Scientist: A leucine on one helix of the target, a Double Cache domain-containing protein from a Desulfobacteraceae bacterium, touches several residues of the starting nanobody.

The target is: MFVYNCNKEVMAAHINSKLVGMKLSEFIDKTGRYLSYDLCVEALKPKGGWAEYWWSKAGGTTPERKISYILKVQGQPYEVSAGIYNPSMTLKQLNDMLK

The nanobody starts as: QVQLQESGGGLVQAGGSLRLSCAASGGNYRLLLAGWFRQAPGKEREFVAASFRSIDRTYYADSVRGRFTISRDNAKNTVYLEMNSLKPEDTAVYYCAAIVSGADDDDDPGGYKFWGQGTQVTVSS

Folding the sequences together gives this model.
């Protein structure tokens, strides 16, 4: 799980404390995707949304496909996200479940 | 209660242009992260464009990149969608969505997320 402040463009909380306080512009995956801005756009949707990106597991160096759900916390300056490594579920399948 | 209000929709011929506007009603509210979505009849609501208040970074759906431009007037707390080279497939109800913050909040404001009621854009061939 991790927490953004999308308005201030910072990682607000993460299990890896070295990421806390980093600017969201520093989070670029191996394909050149600005994954944190993608997630902030999904947080704008009424029920949040799912994004995909490439990221390394804790203790690993090889990026794998990660899918993360993000939701705006109403009344707080935060968006909360959690993800899993999954090679096969499509964003369409995941976002269709939010309807 | 706060409402986002879209304006600028209408009927236009293919190849034409429209400019949509979105602002919060009911107070002096800032639009933080704001975006445009659209829904054609019988289709799902789809992302069109988004803009952050604090950075010069914009996002566009592939179907509109190069034709549409999202912009802001932060003094008026208004977000715009300039739509150029319009096509019949752009026909839809266009919705504004935003994280909205009160002007008098001295702490991280927390922001509220709202959707507008939509404005119809119809592009005739």
């Amino acid at each position: 799980m991790f927490v953004y402040n999308c308005n201030k463009e910072v990682m607000a909380a993460h299990i890896n404390s070295k990421l806390v306080g980093m600017k969201l512009s520093e989070f670029i995956d191996k394909t050149g995707r600005y994954l944190s801005y993608d997630l902030c756009v999904e947080a704008l949707k009424p029920k949040g949304g799912w994004a995909e990106y490439w990221w390394s597991k804790a203790g690993g160096t090889t990026p794998e496909r990660k899918i993360s759900y993000i939701l705006k916390v109403q009344g707080q300056p935060y968006e909360v996200s959690a993800g899993i490594y999954n090679p096969s579920m499509t964003l369409k399948q995941l976002n269709d479940m939010l309807k | 209660q706060v409402q986002l209000q879209e304006s600028g929709g209408g009927l236009v011929q293919a190849g034409g242009s429209l400019r949509l506007s979105c602002a919060a009603s009911g107070g002096n509210y800032r639009l933080l992260l704001a975006g445009w979505f659209r829904q054609a009849p019988g289709k799902e609501r789809e992302f069109v464009a988004a803009s952050f208040r604090s950075i010069d970074r914009t996002y566009y759906a592939d179907s509109v990149r190069g034709r549409f431009t999202i912009s802001r007037d932060n003094a008026k707390n208004t977000v715009y969608l300039e739509m150029n080279s319009l096509k019949p497939e752009d026909t839809a109800v266009y919705y504004c969505a935003a994280i909205v913050s009160g002007a008098d909040d001295d702490d991280d404001p927390g922001g509220y997320k709202f959707w507008g009621q939509g404005t119809q854009v119809t592009v005739s061939s």

Colleague: That is target Leu44, on a helix with Tyr37, Asp38, Cys40 and Val41. Numbering runs sequentially along each chain, without an antibody scheme. All structures and binding effects here come from computation, not measurement.

Scientist: What does the binder's Asp108→Asn do? This CDR3 aspartate has no steady target contact.

Colleague: The modelled interaction is about the same, so Asp108 stays. Asparagine finds no partner either, suggesting that this charge matters little.

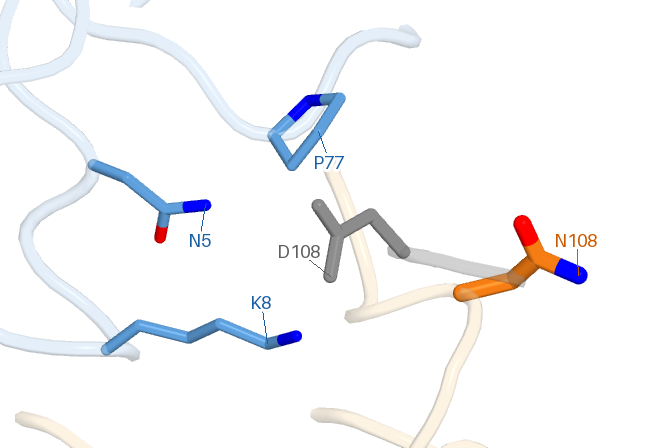
Asp108→Asn near target Asn5, Lys8 and Pro77, with the old side chain gray, the new one orange and target residues blue. Here and below, any dashes link polar atoms that lie close in one sampled model; the text counts only contacts that most of the models share.

Scientist: And Ile55→Val, Gly102→Asn and Lys113→Leu together? Ile55 touches target Tyr37, and Gly102 has no lasting contact. Lys113 lies against target Leu44 and hydrogen-bonds to the backbone of Ala43 and Lys45.

Colleague: This variant is expected to be a stronger binder and becomes the best design so far. Val55 meets target Glu9, Asn102 stays free, and Leu113 rests against target Leu44 and Lys72. Leucine may suit those hydrocarbon surfaces, but no change can be credited alone.

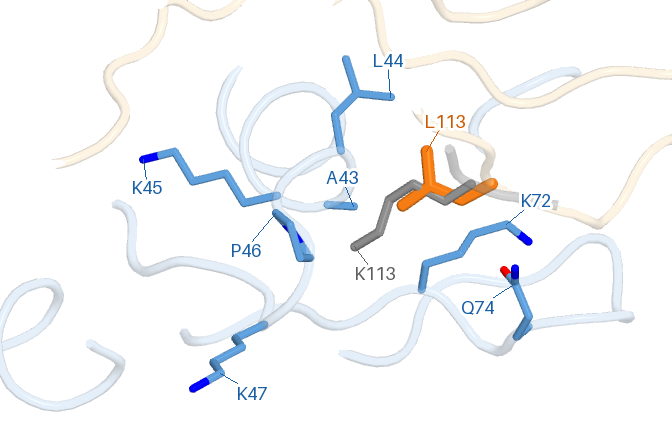
Lys113→Leu with target Ala43, Leu44, Lys45 and Lys72.

Scientist: What about Leu33→Phe in CDR1, where leucine touches target Cys40 and Leu44?

Colleague: The modelled interaction gets much weaker, so leucine stays. The ring adds target Val41, but binder Ala50 loses that residue and binder Tyr59 loses target Asp38. The extra bulk probably displaces its neighbours.

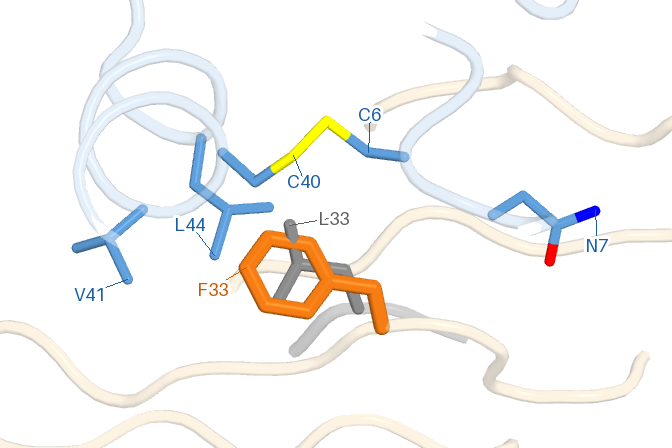
Leu33→Phe with target Cys40, Val41 and Leu44.

Scientist: In CDR2, Ala50 sits against target Val41. How does Ala50→Glu fare?

Colleague: It is expected to be a far weaker binder and is dropped. No reliable bound arrangement emerges. Presumably a longer, charged side chain fits poorly against nonpolar valine.

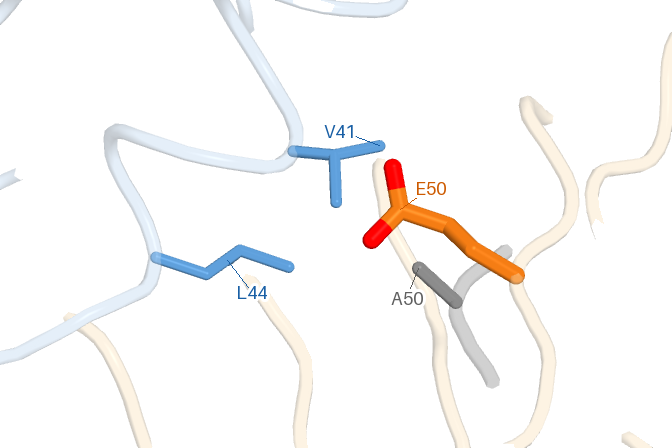
Ala50→Glu with target Val41 and Leu44.

Scientist: Binder Phe52 covers target Tyr37, Cys40 and Val41. What happens with Phe52→Ile?

Colleague: The modelled interaction weakens, and phenylalanine remains. Isoleucine reaches only Tyr37, which binder Arg57 no longer touches. A broad ring seems to span this helix better.

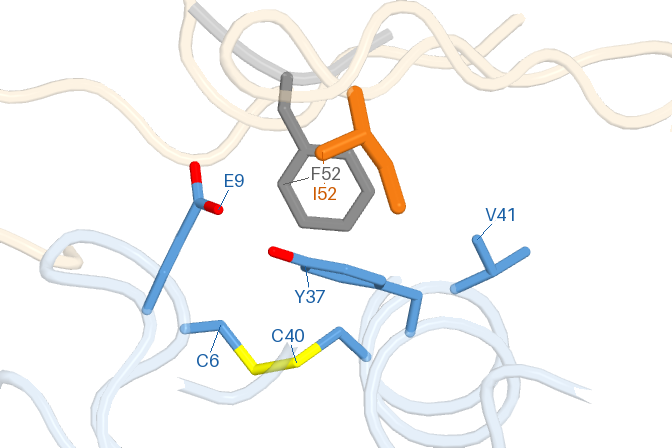
Phe52→Ile with target Tyr37, Cys40 and Val41.

Scientist: And Asp56→Gly, at a CDR2 position with no stable target contact?

Colleague: The modelled interaction gets stronger, making this the best design so far. Glycine makes no contact either, but binder Ser54 gains a hydrogen bond to target Asn7's backbone, Phe52 reaches target Glu9, and binder Glu44 pairs with target Lys92. A few other contacts disappear. Flexibility or the lost charge may help the loop settle.

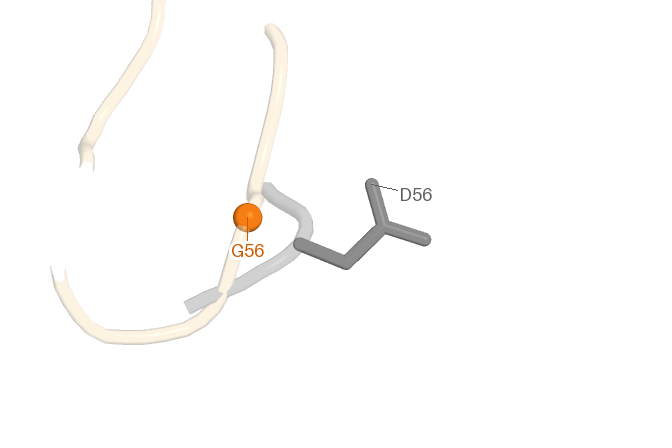
Asp56→Gly, with the old binder laid onto the new pose and no target residue close enough to draw.

Scientist: Binder Leu113 leans on target Leu44, while its backbone bonds to Gln74. What of Leu113→Tyr?

Colleague: Tyrosine is expected to give a much weaker binder, so it is not kept. It leaves Leu44 for target Lys45, Pro46 and Lys72, and binder Gly111 loses its backbone bond to Lys72. The ring may be too large for leucine's place.

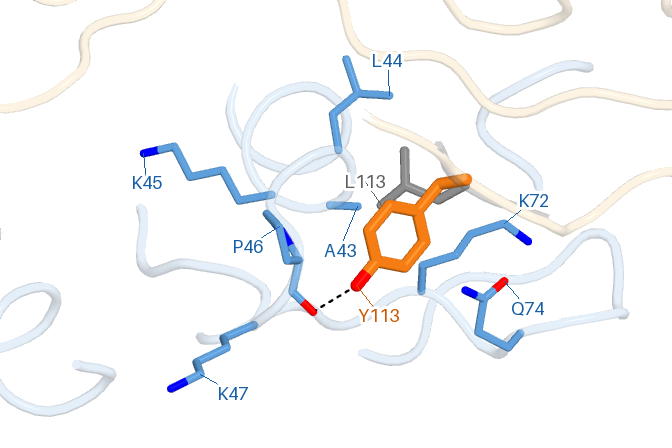
Leu113→Tyr with target Leu44, Lys45, Pro46 and Lys72.

Scientist: Take Ile99→Ser, Ala103→Pro and Leu113→Glu in CDR3. Ile99 touches target Lys72, Ala103 nothing steadily, and Leu113 target Leu44.

Colleague: The modelled interaction becomes far weaker, and all three are discarded. The binder shifts: Ser99 meets target Asn7, Pro103 stays free, and Glu113 only grazes Asn7 and Lys72. Losing two hydrophobic side chains could explain it, though the effects are inseparable here.

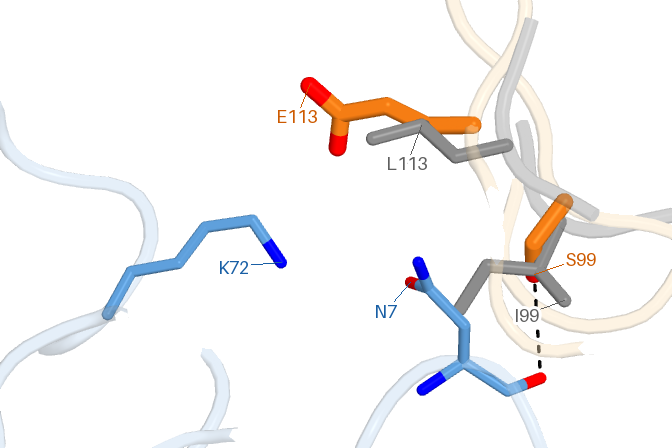
Leu113→Glu and Ile99→Ser with target Asn7 and Lys72, the old binder laid onto the new pose.

Scientist: What does Leu32→Ile do in CDR1, where leucine rests on target Asn7?

Colleague: It is expected to make a stronger binder and is now the best design so far. Isoleucine still touches Asn7. Binder Leu33 and Ala50 pick up target Val41, and Phe47 picks up target Lys45, although the Lys92 salt bridge goes. Branching nearer the backbone may seat the loop better against the helix.

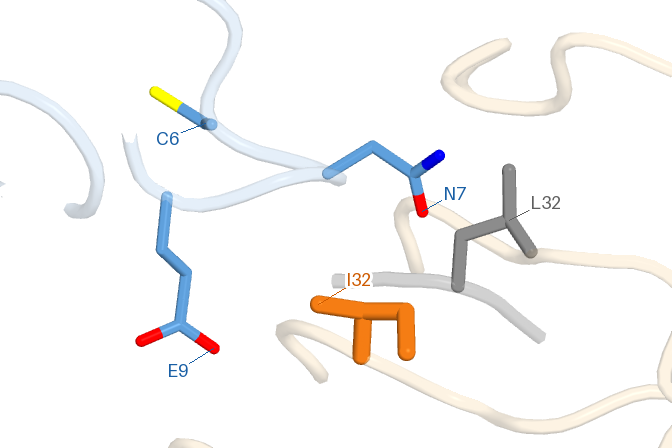
Leu32→Ile with target Cys6, Asn7 and Glu9.

Scientist: How about Ile99→Leu? Binder Ile99 now touches target Asn7, Leu44 and Lys72.

Colleague: The modelled interaction is essentially unchanged, so isoleucine stays. Leucine keeps those partners and adds target Cys6, while binder Pro109 loses its backbone bond to Asn7. Either shape apparently fills the space.

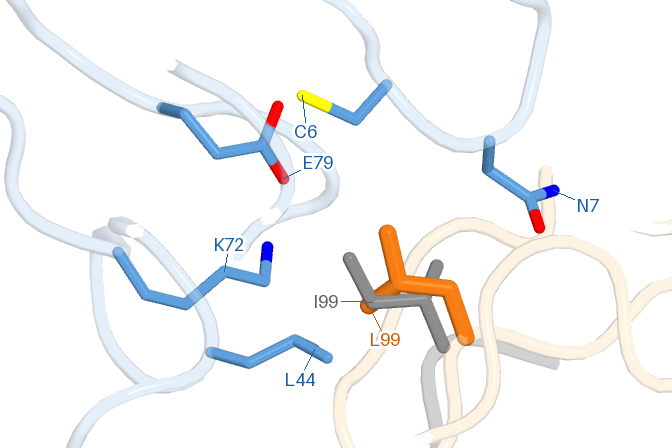
Ile99→Leu with target Cys6, Asn7, Leu44 and Lys72.

Scientist: And Leu33→Trp, with the binder's leucine contacting target Cys40, Val41 and Leu44?

Colleague: A far weaker binder is expected, and leucine is retained. The complex has no dependable predicted arrangement. As with phenylalanine, there is probably too little room for a ring.

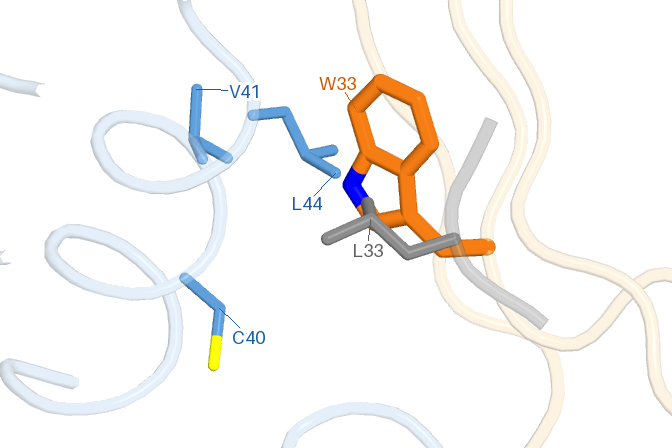
Leu33→Trp with target Cys40, Val41 and Leu44.

Scientist: Consider Ile32→Thr, Phe52→Tyr and Leu113→Pro. On the target, Ile32 touches Asn7; Phe52 covers Tyr37, Cys40 and Val41; and Leu113 meets Leu44 and Lys72.

Colleague: Together they weaken the modelled interaction, so none carries forward. Thr32 hydrogen-bonds to target Asn7, Tyr52 bonds to Cys6's backbone but leaves Val41, and Pro113 keeps both partners. Binder Tyr59 and Pro109 each lose a hydrogen bond. The new bonds may not repay the losses, but no single change can be blamed.

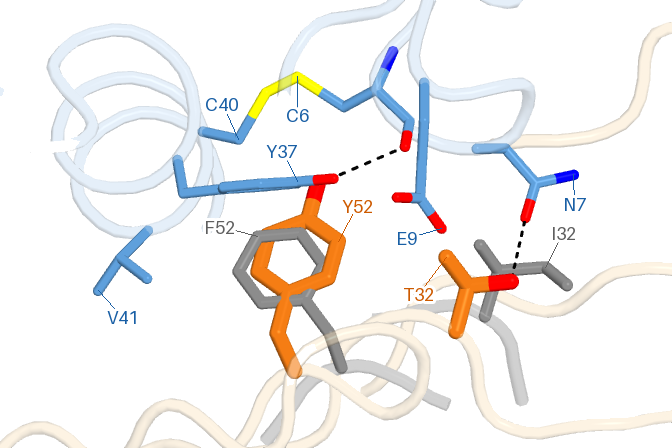
Phe52→Tyr and Ile32→Thr with target Cys6, Asn7, Tyr37 and Val41.

Scientist: Binder Gly111 makes a backbone hydrogen bond to target Lys72. What follows from Gly111→Gln?

Colleague: That variant is expected to be a weaker binder, so glycine stays. Glutamine bonds to target Gly75 through its backbone instead and touches Pro77, while binder Pro109 loses Asn7. Glycine may allow a loop shape that glutamine disfavors.

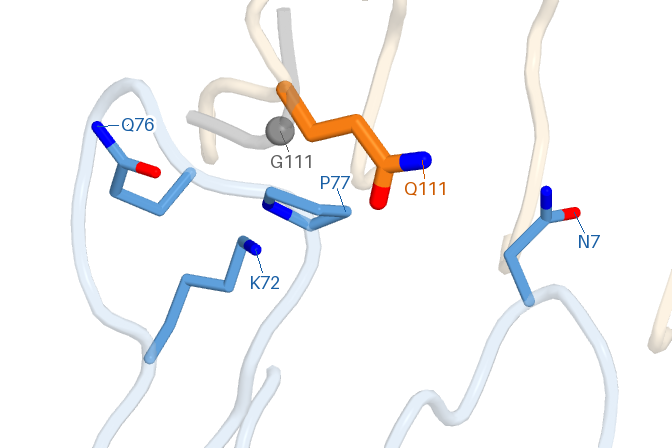
Gly111→Gln with target Asn7, Lys72 and Pro77, the old binder laid onto the new pose.

Scientist: What about Leu113→Glu alone, replacing the leucine against target Leu44 and Lys72?

Colleague: The modelled interaction gets weaker, and the change is set aside. Glutamate touches both but forms no salt bridge with Lys72, and binder Ile99 loses Leu44. An unpaired charge is probably costly on this hydrophobic patch.

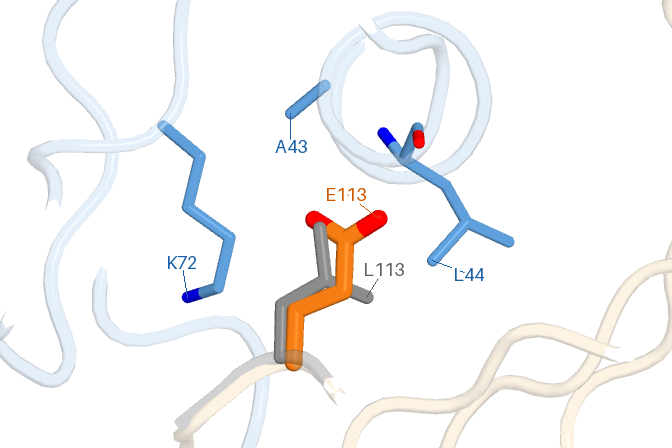
Leu113→Glu with target Ala43, Leu44 and Lys72.

Scientist: Binder Gly35 only brushes target Leu44. How does Gly35→Val turn out?

Colleague: It is expected to be a weaker binder, so Gly35 remains. Valine does contact Leu44, but binder Phe37 trades Leu44 for target Pro46. The added side chain seems to crowd out an existing contact.

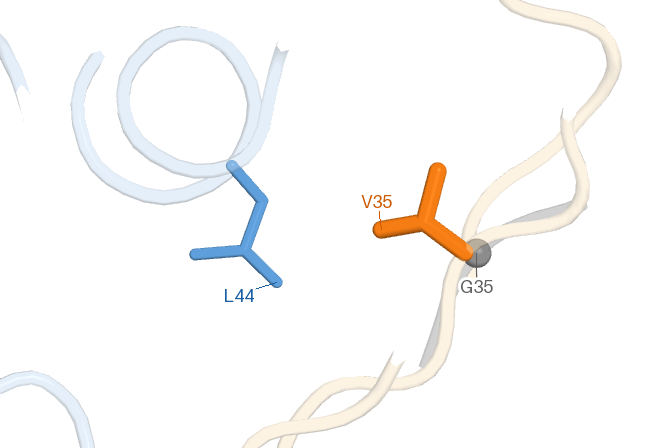
Gly35→Val with target Leu44.

Scientist: And Ala50→Pro, Ile99→Val and Gly110→Phe? On the target, Ala50 touches Val41; Ile99 meets Asn7, Leu44 and Lys72; and Gly110 skims Asn7 and Pro77.

Colleague: The modelled interaction weakens greatly, and none is kept. Pro50 holds Val41, Val99 touches only Cys6 and Asn7, and Phe110 hardly reaches Asn7. Valine may be too short, or proline may distort the backbone, but this variant cannot separate the causes.

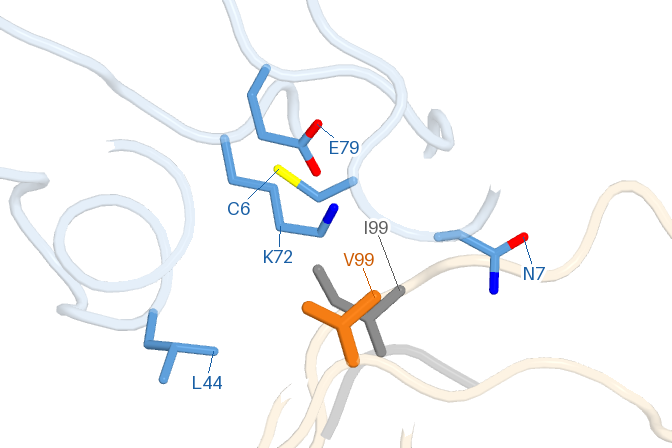
Ile99→Val with target Cys6, Asn7, Leu44 and Lys72.

Scientist: What does Tyr59→Ser do? This CDR2 tyrosine lies against target Tyr37, Asp38 and Val41, hydrogen-bonding to Asp38's side chain and backbone.

Colleague: Serine is expected to give a weaker binder, so tyrosine stays. Ser59 just grazes Val41, and binder Arg57 loses its salt bridge to Asp38. Serine keeps a hydroxyl but probably lacks the reach to use it.

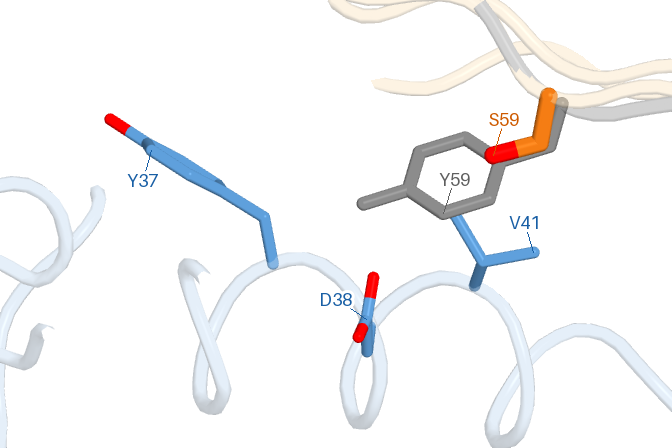
Tyr59→Ser with target Tyr37, Asp38 and Val41.

Scientist: Which design is best overall?

Colleague: The one carrying Leu32→Ile, Ile55→Val, Asp56→Gly, Gly102→Asn and Lys113→Leu. It is expected to be a much stronger binder than the starting nanobody, and its interface is predicted with confidence.

Its sequence is: QVQLQESGGGLVQAGGSLRLSCAASGGNYRLILAGWFRQAPGKEREFVAASFRSVGRTYYADSVRGRFTISRDNAKNTVYLEMNSLKPEDTAVYYCAAIVSNADDDDDPGGYLFWGQGTQVTVSS

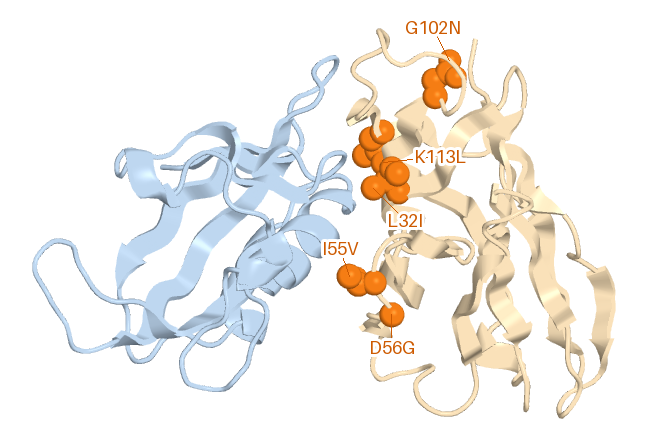
The whole final complex, with the target pale blue, the binder pale orange and side chains that differ from the start as orange spheres.

Scientist: So what does this target want from a binder?

Colleague: The predictions favor closely fitted hydrophobic side chains over target Cys40, Val41 and Leu44. On the binder, that means leucine at 33 and 113, isoleucine or leucine at 99, small alanine at 50 and a phenylalanine ring at 52, flanked by framework Phe37 and Phe47. Tyr59 and Arg57 supply polar partners for target Asp38. Isoleucine is preferred at 32 and glycine at 35, 56 and 111, probably for shape and space. The predictions argue against aromatic bulk at 33 or 113, glutamate at 50 or 113, and smaller side chains at 52 or 59.